# Mutating a minibinder against PARN

The target is poly(A)-specific ribonuclease PARN.

Target sequence: GPLGSDHVLHVTFPKEWKTSDLYQLFSAFGNIQISWIDDTSAFVSLSQPEQVKIAVNTSKYAESYRIQTYAEYMGRKQEEKQIKRKWTEDSWKEADSKRLN

Starting binder sequence: MSSEEKLKKLFEEIIEVMKEAGVDPKEREEIGKRMEEILKNGTSREAFFFVLELNKKSQKFSSENQKKVLELLGDALDEFEKYFEEKKAKQ

Here is the predicted structure of the unmutated complex.
């Protein structure tokens, strides 16, 4: 099964967004946990992994943000590392990024 | 089985889970009516936001019932996409 991250999303958004905008975006999904990466991205943990498919589908109708699964995010990062310099990076440390606001 | 027939079957199952979760009969009837109206006169966007609304309702269900309905709603998203692609292609 998943590596304990099957309920985690990677989200990108405009840097103008505040914490409240991100909570508003996910208001339909109940309690969430936000782990900030930088001014334009964060990991969002949902309470039920079954919510992931529904949450990712919001991207189809969004113009200013994008939601992908943690697995998709990690897969892309592995490809980027292999292409550039085989840079070794502990991807679980990125998932633990602190909230900025 | 057509995407339309699959959707009707999925919503029968969704409504049954909602009954087990204690959702009011009038509310369950309205869910069925809205699904039928979306198939007849709606769009893919309307279908998605309807699914999202039902996801919101599931927040107060037991974990077991929430899991059941979320799985069915995920399947419904897939079938709505197929349905509206098929409908678009016929026009």
């Amino acid at each position: 099964g998943p590596l304990g991250s099957d309920h985690v999303l990677h989200v990108t958004f405009p840097k103008e967004w505040k914490t409240s905008d991100l909570y508003q975006l996910f208001s339909a999904f109940g309690n969430i946990q936000i782990s900030w990466i930088d001014d334009t991205s964060a990991f969002v943990s949902l309470s039920q992994p079954e919510q992931v498919k529904i949450a990712v589908n919001t991207s189809k109708y969004a113009e200013s943000y994008r939601i992908q699964t943690y697995a998709e995010y990690m897969g892309r990062k592995q490809e980027e590392k292999q292409i550039k310099r085989k840079w070794t990076e502990d991807s679980w440390k990125e998932a633990d990024s602190k909230r900025l606001n | 089985m057509s995407s339309e027939e699959k959707l009707k079957k999925l919503f029968e199952e969704i409504i049954e889970v909602m009954k087990e979760a204690g959702v009011d009969p009038k509310e369950r009837e309205e869910i069925g009516k809205r699904m039928e109206e979306i198939l007849k006169n709606g769009t893919s966007r309307e279908a998605f936001f309807f699914v999202l609304e039902l996801n919101k309702k599931s927040q107060k269900f037991s974990s077991e019932n929430q899991k059941k309905v979320l799985e069915l709603l995920g399947d419904a998203l897939d079938e709505f996409e197929k349905y509206f692609e098929e409908k678009k292609a016929k026009q």

Every structure and binding effect here is a computed prediction, and none has been measured.

## Binder helices 2 and 4

Does Arg34→Lys compromise recognition of the target?

Prediction: No, recognition is about the same. This helix 2 position makes no lasting contact with PARN as either residue, and the swap preserves its positive charge. The starting design remains the incumbent, the best so far.

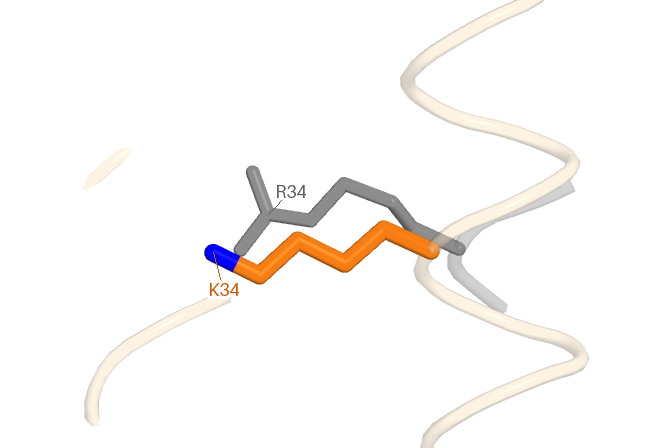
Arg34→Lys, with the old side chain gray and the new one orange; target residues, blue in these close-ups, are too distant to appear here. The close-ups each come from a single predicted structure, whose polar contacts are dashed; the text counts only contacts that most of the models share.

Would the binder bind better or worse after Gly74→Gln?

Prediction: Worse. Gly74, in helix 4, only grazes the target's Lys53. Glutamine packs against Lys53 and Glu50 and hydrogen-bonds to the Glu50 backbone, but the binder's Leu77 loses contact with the target's Asn57. The added bulk may prop the helices apart, so the incumbent's glycine stays.

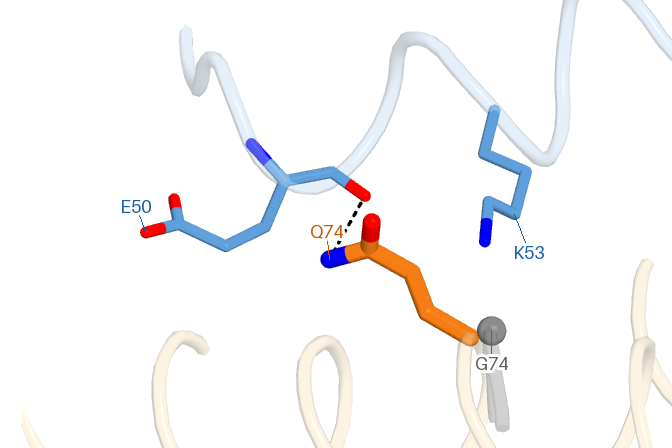
Gly74→Gln beside the target's Glu50 and Lys53.

Before Leu73→Ser goes on the order sheet, does it hurt binding?

Prediction: Yes, binding suffers. Both residues just brush the target's Ile54, so the contacts don't explain the loss. A small polar side chain may support helix 4 less well than leucine, which is retained.

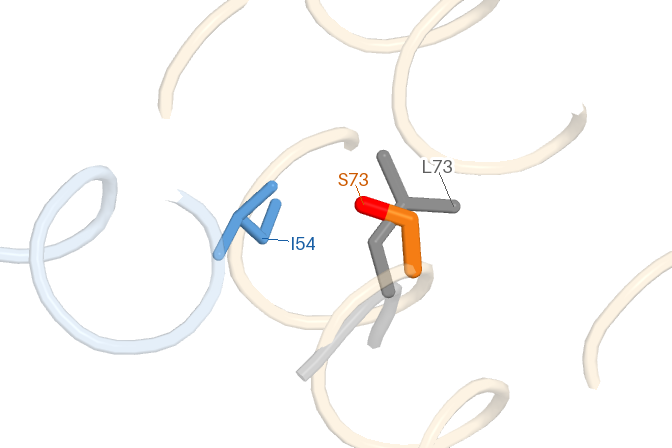
Leu73→Ser near the target's Ile54.

## The target's Ala28 loop and its surroundings

Do Gln59→Pro and Leu70→Ile compromise recognition?

Prediction: Yes, severely, and no reliable binding arrangement emerges. In the incumbent, helix 3's Gln59 hydrogen-bonds to the backbone of the target's Ala28 and Gly30 and rests on Phe29. Helix 4's Leu70 lies against the target's Glu50 and Gln51. Proline cannot donate those bonds and tends to disrupt helices, making it a plausible culprit, though isoleucine's different branching could also matter. Neither is kept.

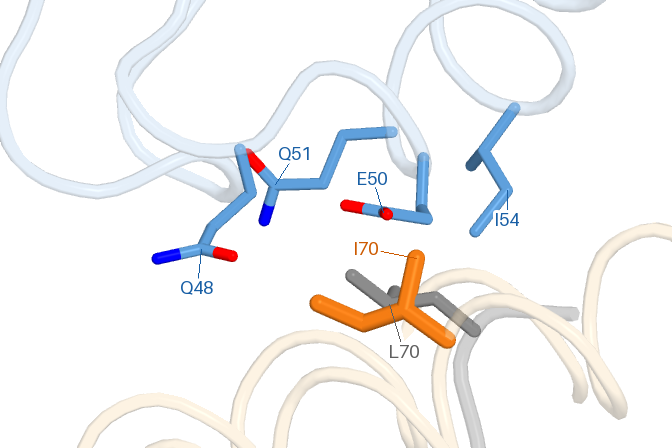
Leu70→Ile among the target's Gln48, Glu50, Gln51 and Ile54.

Is binding better or worse with Val51→Ile, Asn55→Thr, Lys56→Tyr and Ser63→Asp?

Prediction: Better. On helix 3, Ile51 packs against the target's Ile54, which the shorter valine hardly reached. Thr55 keeps asparagine's contact with the target's Phe29 but gives up Ile54 and a hydrogen bond to the Ala28 backbone. Tyr56 rests on Ala28 as lysine did.

On helix 4, Asp63 is as marginal to the target's Gln48 as serine was. The binder's Gln59 also gains a hydrogen bond to the target's Ser27 backbone. Closer hydrophobic packing may contribute, but no single mutation can be credited. All four enter the new incumbent.

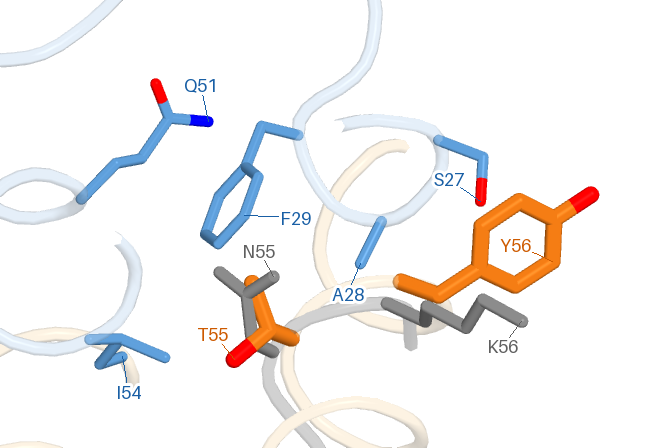
Asn55→Thr and Lys56→Tyr with the target's Ser27, Ala28, Phe29, Gln51 and Ile54.

Would ordering Arg45→Tyr with Leu52→Val hurt binding?

Prediction: Yes, binding weakens. Both sit on helix 3. Tyr45 leans on the target's Tyr61 as arginine did, although the binder's Ser44 loses a hydrogen bond to that residue. Leu52 covered the target's Ala28 and Phe29, whereas valine only skims Ala28 and Ile54. Valine may be too short for this nonpolar patch, but the two effects cannot be separated. The incumbent stands.

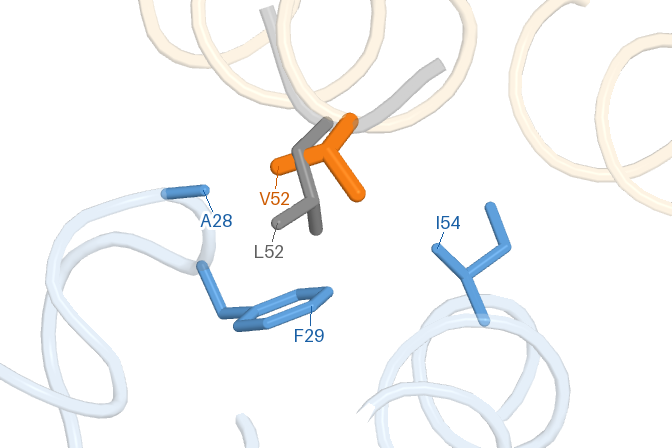
Leu52→Val facing the target's Ala28, Phe29 and Ile54.

Do Ser44→His, Leu52→Gln, Asp63→Leu and Asp78→Glu compromise recognition?

Prediction: Yes, recognition is compromised. His44 packs on and hydrogen-bonds to the target's Tyr61, but lacks the backbone hydrogen bond that serine made. Gln52 trades packing on the target's Ala28 and Phe29 for a hydrogen bond to Thr58. Leu63 remains peripheral, and helix 4's Glu78 keeps the salt bridge to the target's Lys53 while adding packing.

Nearby, the binder's Gln66 lets go of the target's Gln48, while the binder's Lys67 bonds to Gln48 and Glu50. As with valine, losing Leu52's packing is a possible cause, and the new polar contacts apparently do not compensate. All four are dropped.

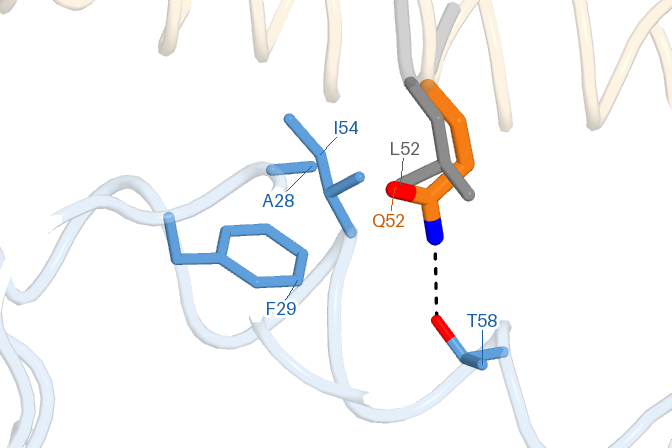
Leu52→Gln with the target's Ala28, Phe29, Ile54 and Thr58.

Would the binder fare better or worse with Ile51→Glu, Gln59→Tyr, Leu70→Arg and Glu81→Gln?

Prediction: Far worse, with no dependable model of the complex. Charges replace the two hydrophobic side chains that met the target's Ile54, Glu50 and Gln51. A bulky ring replaces the amide that bonded to the target's loop, and helix 4's Glu81 loses the charge that paired with the target's Lys60. Any of these could be costly, and none is adopted.

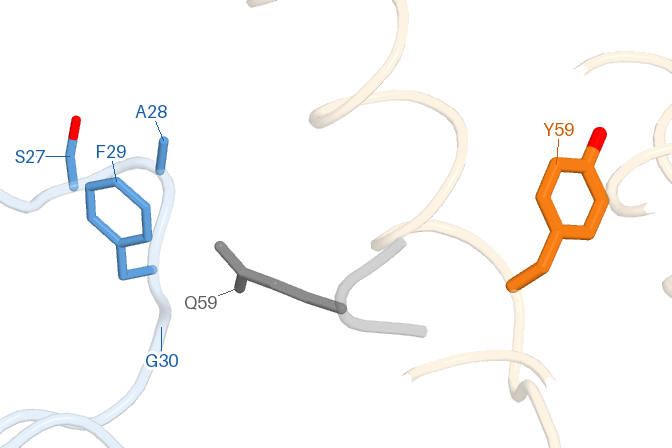
Gln59→Tyr, laid onto the earlier design's pose, with the target's Ser27, Ala28, Phe29 and Gly30.

## Around the target's Tyr61

Before Ser44→Lys, Phe48→Trp, Ile51→Val and Glu71→Asp are ordered, do they hurt binding?

Prediction: Yes, badly. Helix 3's Phe48 sat against the target's Asn57, Thr58 and Tyr61. Tryptophan meets Lys60 and Tyr61 instead, perhaps because it is too large for the same spot. Lys44 gives up serine's hydrogen bonds to Tyr61, and Val51 scarcely reaches the target's Ile54.

On helix 4, Asp71 loses glutamate's packing on the target's Glu50 yet remains near its like charge. The binder's Leu52 and Gln66 also lose packing. With so much changed, blame cannot be assigned, and the incumbent holds.

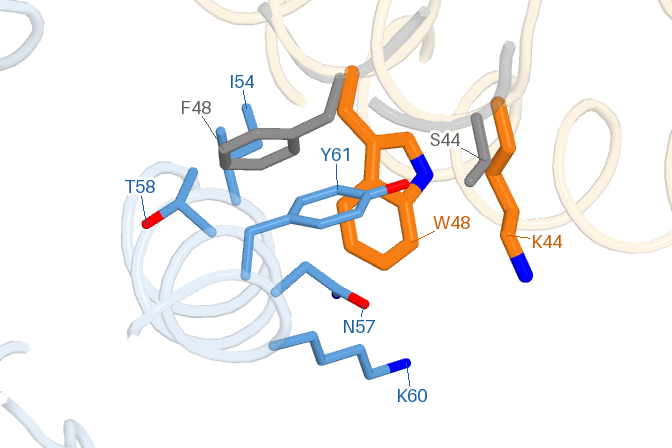
Phe48→Trp and Ser44→Lys with the target's Ile54, Asn57, Thr58, Lys60 and Tyr61.

Do Phe48→Met, Gln59→Ala, Asp75→Leu and Glu81→Leu compromise recognition?

Prediction: Yes, drastically, and the binder cannot be placed with confidence. The set removes the aromatic ring beside the target's Tyr61, the amide bonding to its loop and the acid paired with its Lys60. Helix 4's Asp75 had only a glancing contact with the target's Lys53. Weakening several anchors at once probably explains the result, and the set is discarded.

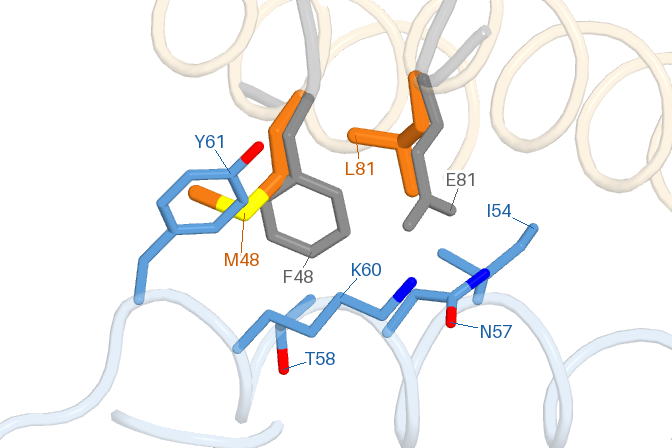
Phe48→Met and Glu81→Leu with the target's Ile54, Asn57, Thr58, Lys60 and Tyr61.

Is binding better or worse after Phe48→Leu alone?

Prediction: Much worse. Leucine still contacts the target's Asn57 and Tyr61 but misses Thr58. The binder's Leu52 picks up Thr58 while leaving Ala28 and Phe29, and its Ser44 loses the backbone hydrogen bond to Tyr61. This single change suggests that phenylalanine's flat ring seats much of helix 3 and that hydrophobicity alone is not enough. Phe48 stays.

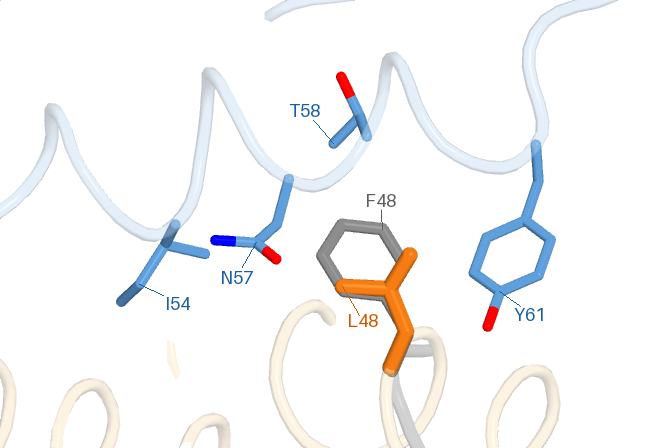
Phe48→Leu against the target's Ile54, Asn57, Thr58 and Tyr61.

If Arg45→Lys goes on the order sheet, does binding suffer?

Prediction: No, it is essentially neutral. Lysine's long side chain lies against the target's Tyr61 much as arginine's does. The binder's Ser44 loses a hydrogen bond to Tyr61 at little apparent cost. The incumbent keeps Arg45.

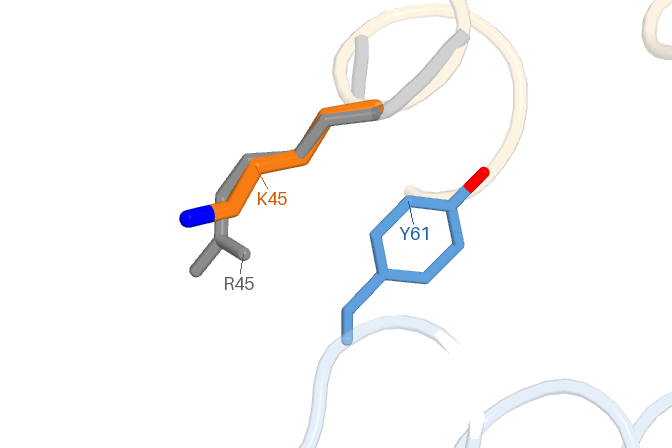
Arg45→Lys beside the target's Tyr61.

## The target's Ala28 and Lys60

Do Tyr56→Lys and Glu81→Asp compromise recognition?

Prediction: No, recognition improves. Position 56 returns to its original lysine and still packs on the target's Ala28. Asp81 holds the salt bridge to the target's Lys60 with a shorter side chain, while the binder's Gln59 loses its bond to the Ser27 backbone. The contacts reveal neither why the pair helps nor which mutation matters. Both pass into the new incumbent.

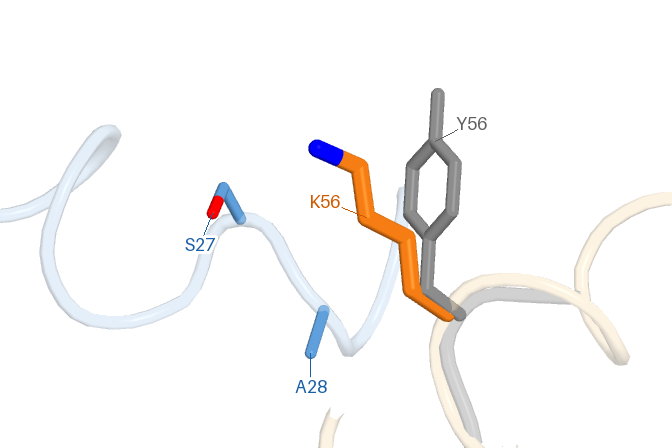
Tyr56→Lys near the target's Ser27 and Ala28.

Would the binder bind better or worse after Gln59→Asn?

Prediction: Better. Asparagine preserves the hydrogen bond to the target's Ala28 backbone while shedding glutamine's packing on Phe29 and Gly30. The shorter amide may make that bond with less flexibility to lose, although the contacts alone do not explain the gain. This design becomes the incumbent.

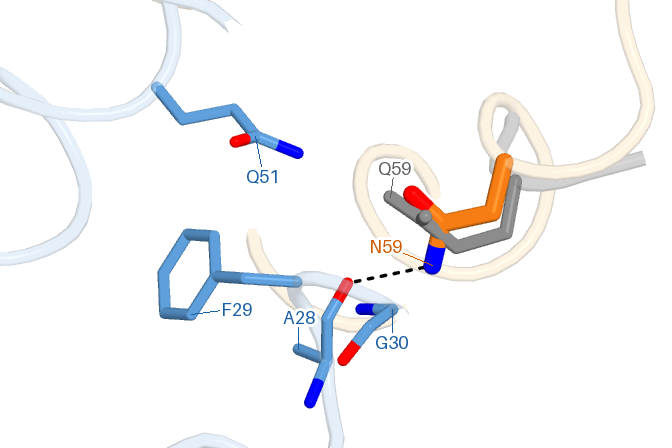
Gln59→Asn with the target's Ala28, Phe29, Gly30 and Gln51.

## Binder helices 1 and 3

Would ordering Arg45→Lys on this incumbent hurt binding?

Prediction: No, it makes little difference. Lysine again takes over arginine's packing on the target's Tyr61, though this time the binder's Phe49 loses touch with that ring. Either long, basic residue seems to serve, and Arg45 remains.

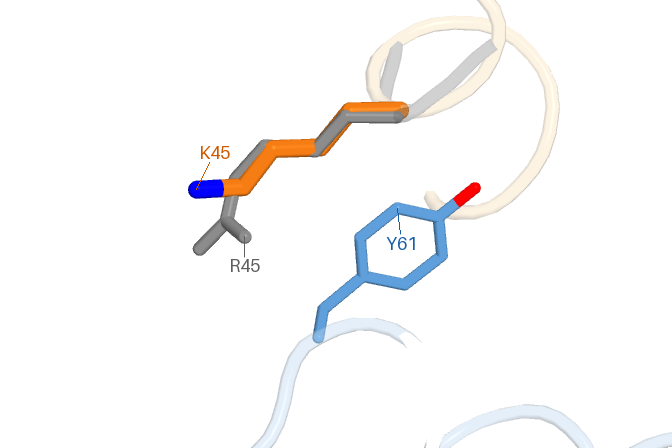
Arg45→Lys alongside the target's Tyr61.

Do Leu7→Ile and Ser44→Ala compromise recognition?

Prediction: No, recognition is largely unaffected. Position 7, in helix 1, stays clear of the target with either residue. Ala44 gives up serine's hydrogen bonds and only grazes the target's Tyr61, from which the binder's Phe49 also slips away. Those bonds appear dispensable here. Neither mutation is carried forward.

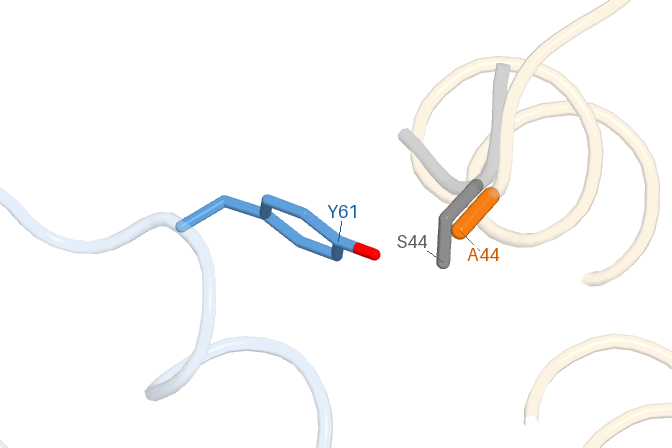
Ser44→Ala next to the target's Tyr61.

## What PARN wants from a binder

The best design overall is the incumbent established by Gln59→Asn. It differs from the start by Val51→Ile, Asn55→Thr, Gln59→Asn, Ser63→Asp and Glu81→Asp. Its interface is modelled confidently, and it is predicted to bind far better than the starting binder.

Final binder sequence: MSSEEKLKKLFEEIIEVMKEAGVDPKEREEIGKRMEEILKNGTSREAFFFILELTKKSNKFSDENQKKVLELLGDALDEFDKYFEEKKAKQ

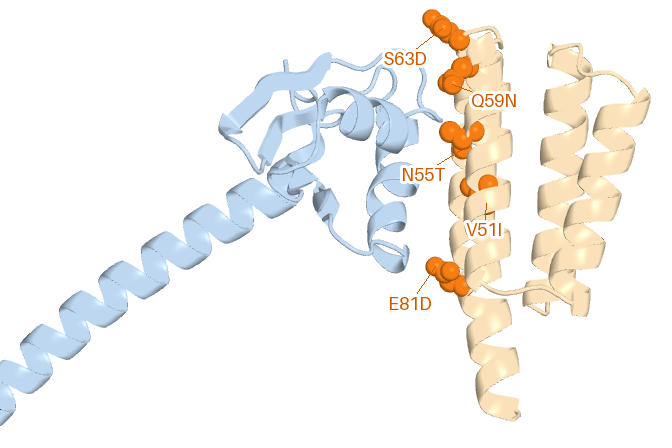
The whole final complex, with the target pale blue, the binder pale orange and side chains that differ from the start as orange spheres.

On binder helix 3, the predictions most clearly favor phenylalanine at 48, against the target's Ile54, Asn57, Thr58 and Tyr61. They also favor a short amide at 59, bonded to the target's Ala28 backbone. Evidence from combined mutations supports Ile51 on the target's Ile54, and Leu52 and Thr55 on its Ala28–Phe29 patch. Position 44 tolerates alanine and position 45 tolerates lysine.

On helix 4, the predictions favor leucine at 73 and glycine at 74. The best design also keeps Leu70 against the target's Glu50 and Gln51, with acids at 78 and 81 facing its Lys53 and Lys60, though these were never changed alone.

The predictions argue against replacing Phe48, adding bulk at 74 or putting serine at 73. More tentatively, they disfavor a shorter or polar residue at 52, charges at 51 and 70, and losing the amide at 59 or the acid at 81.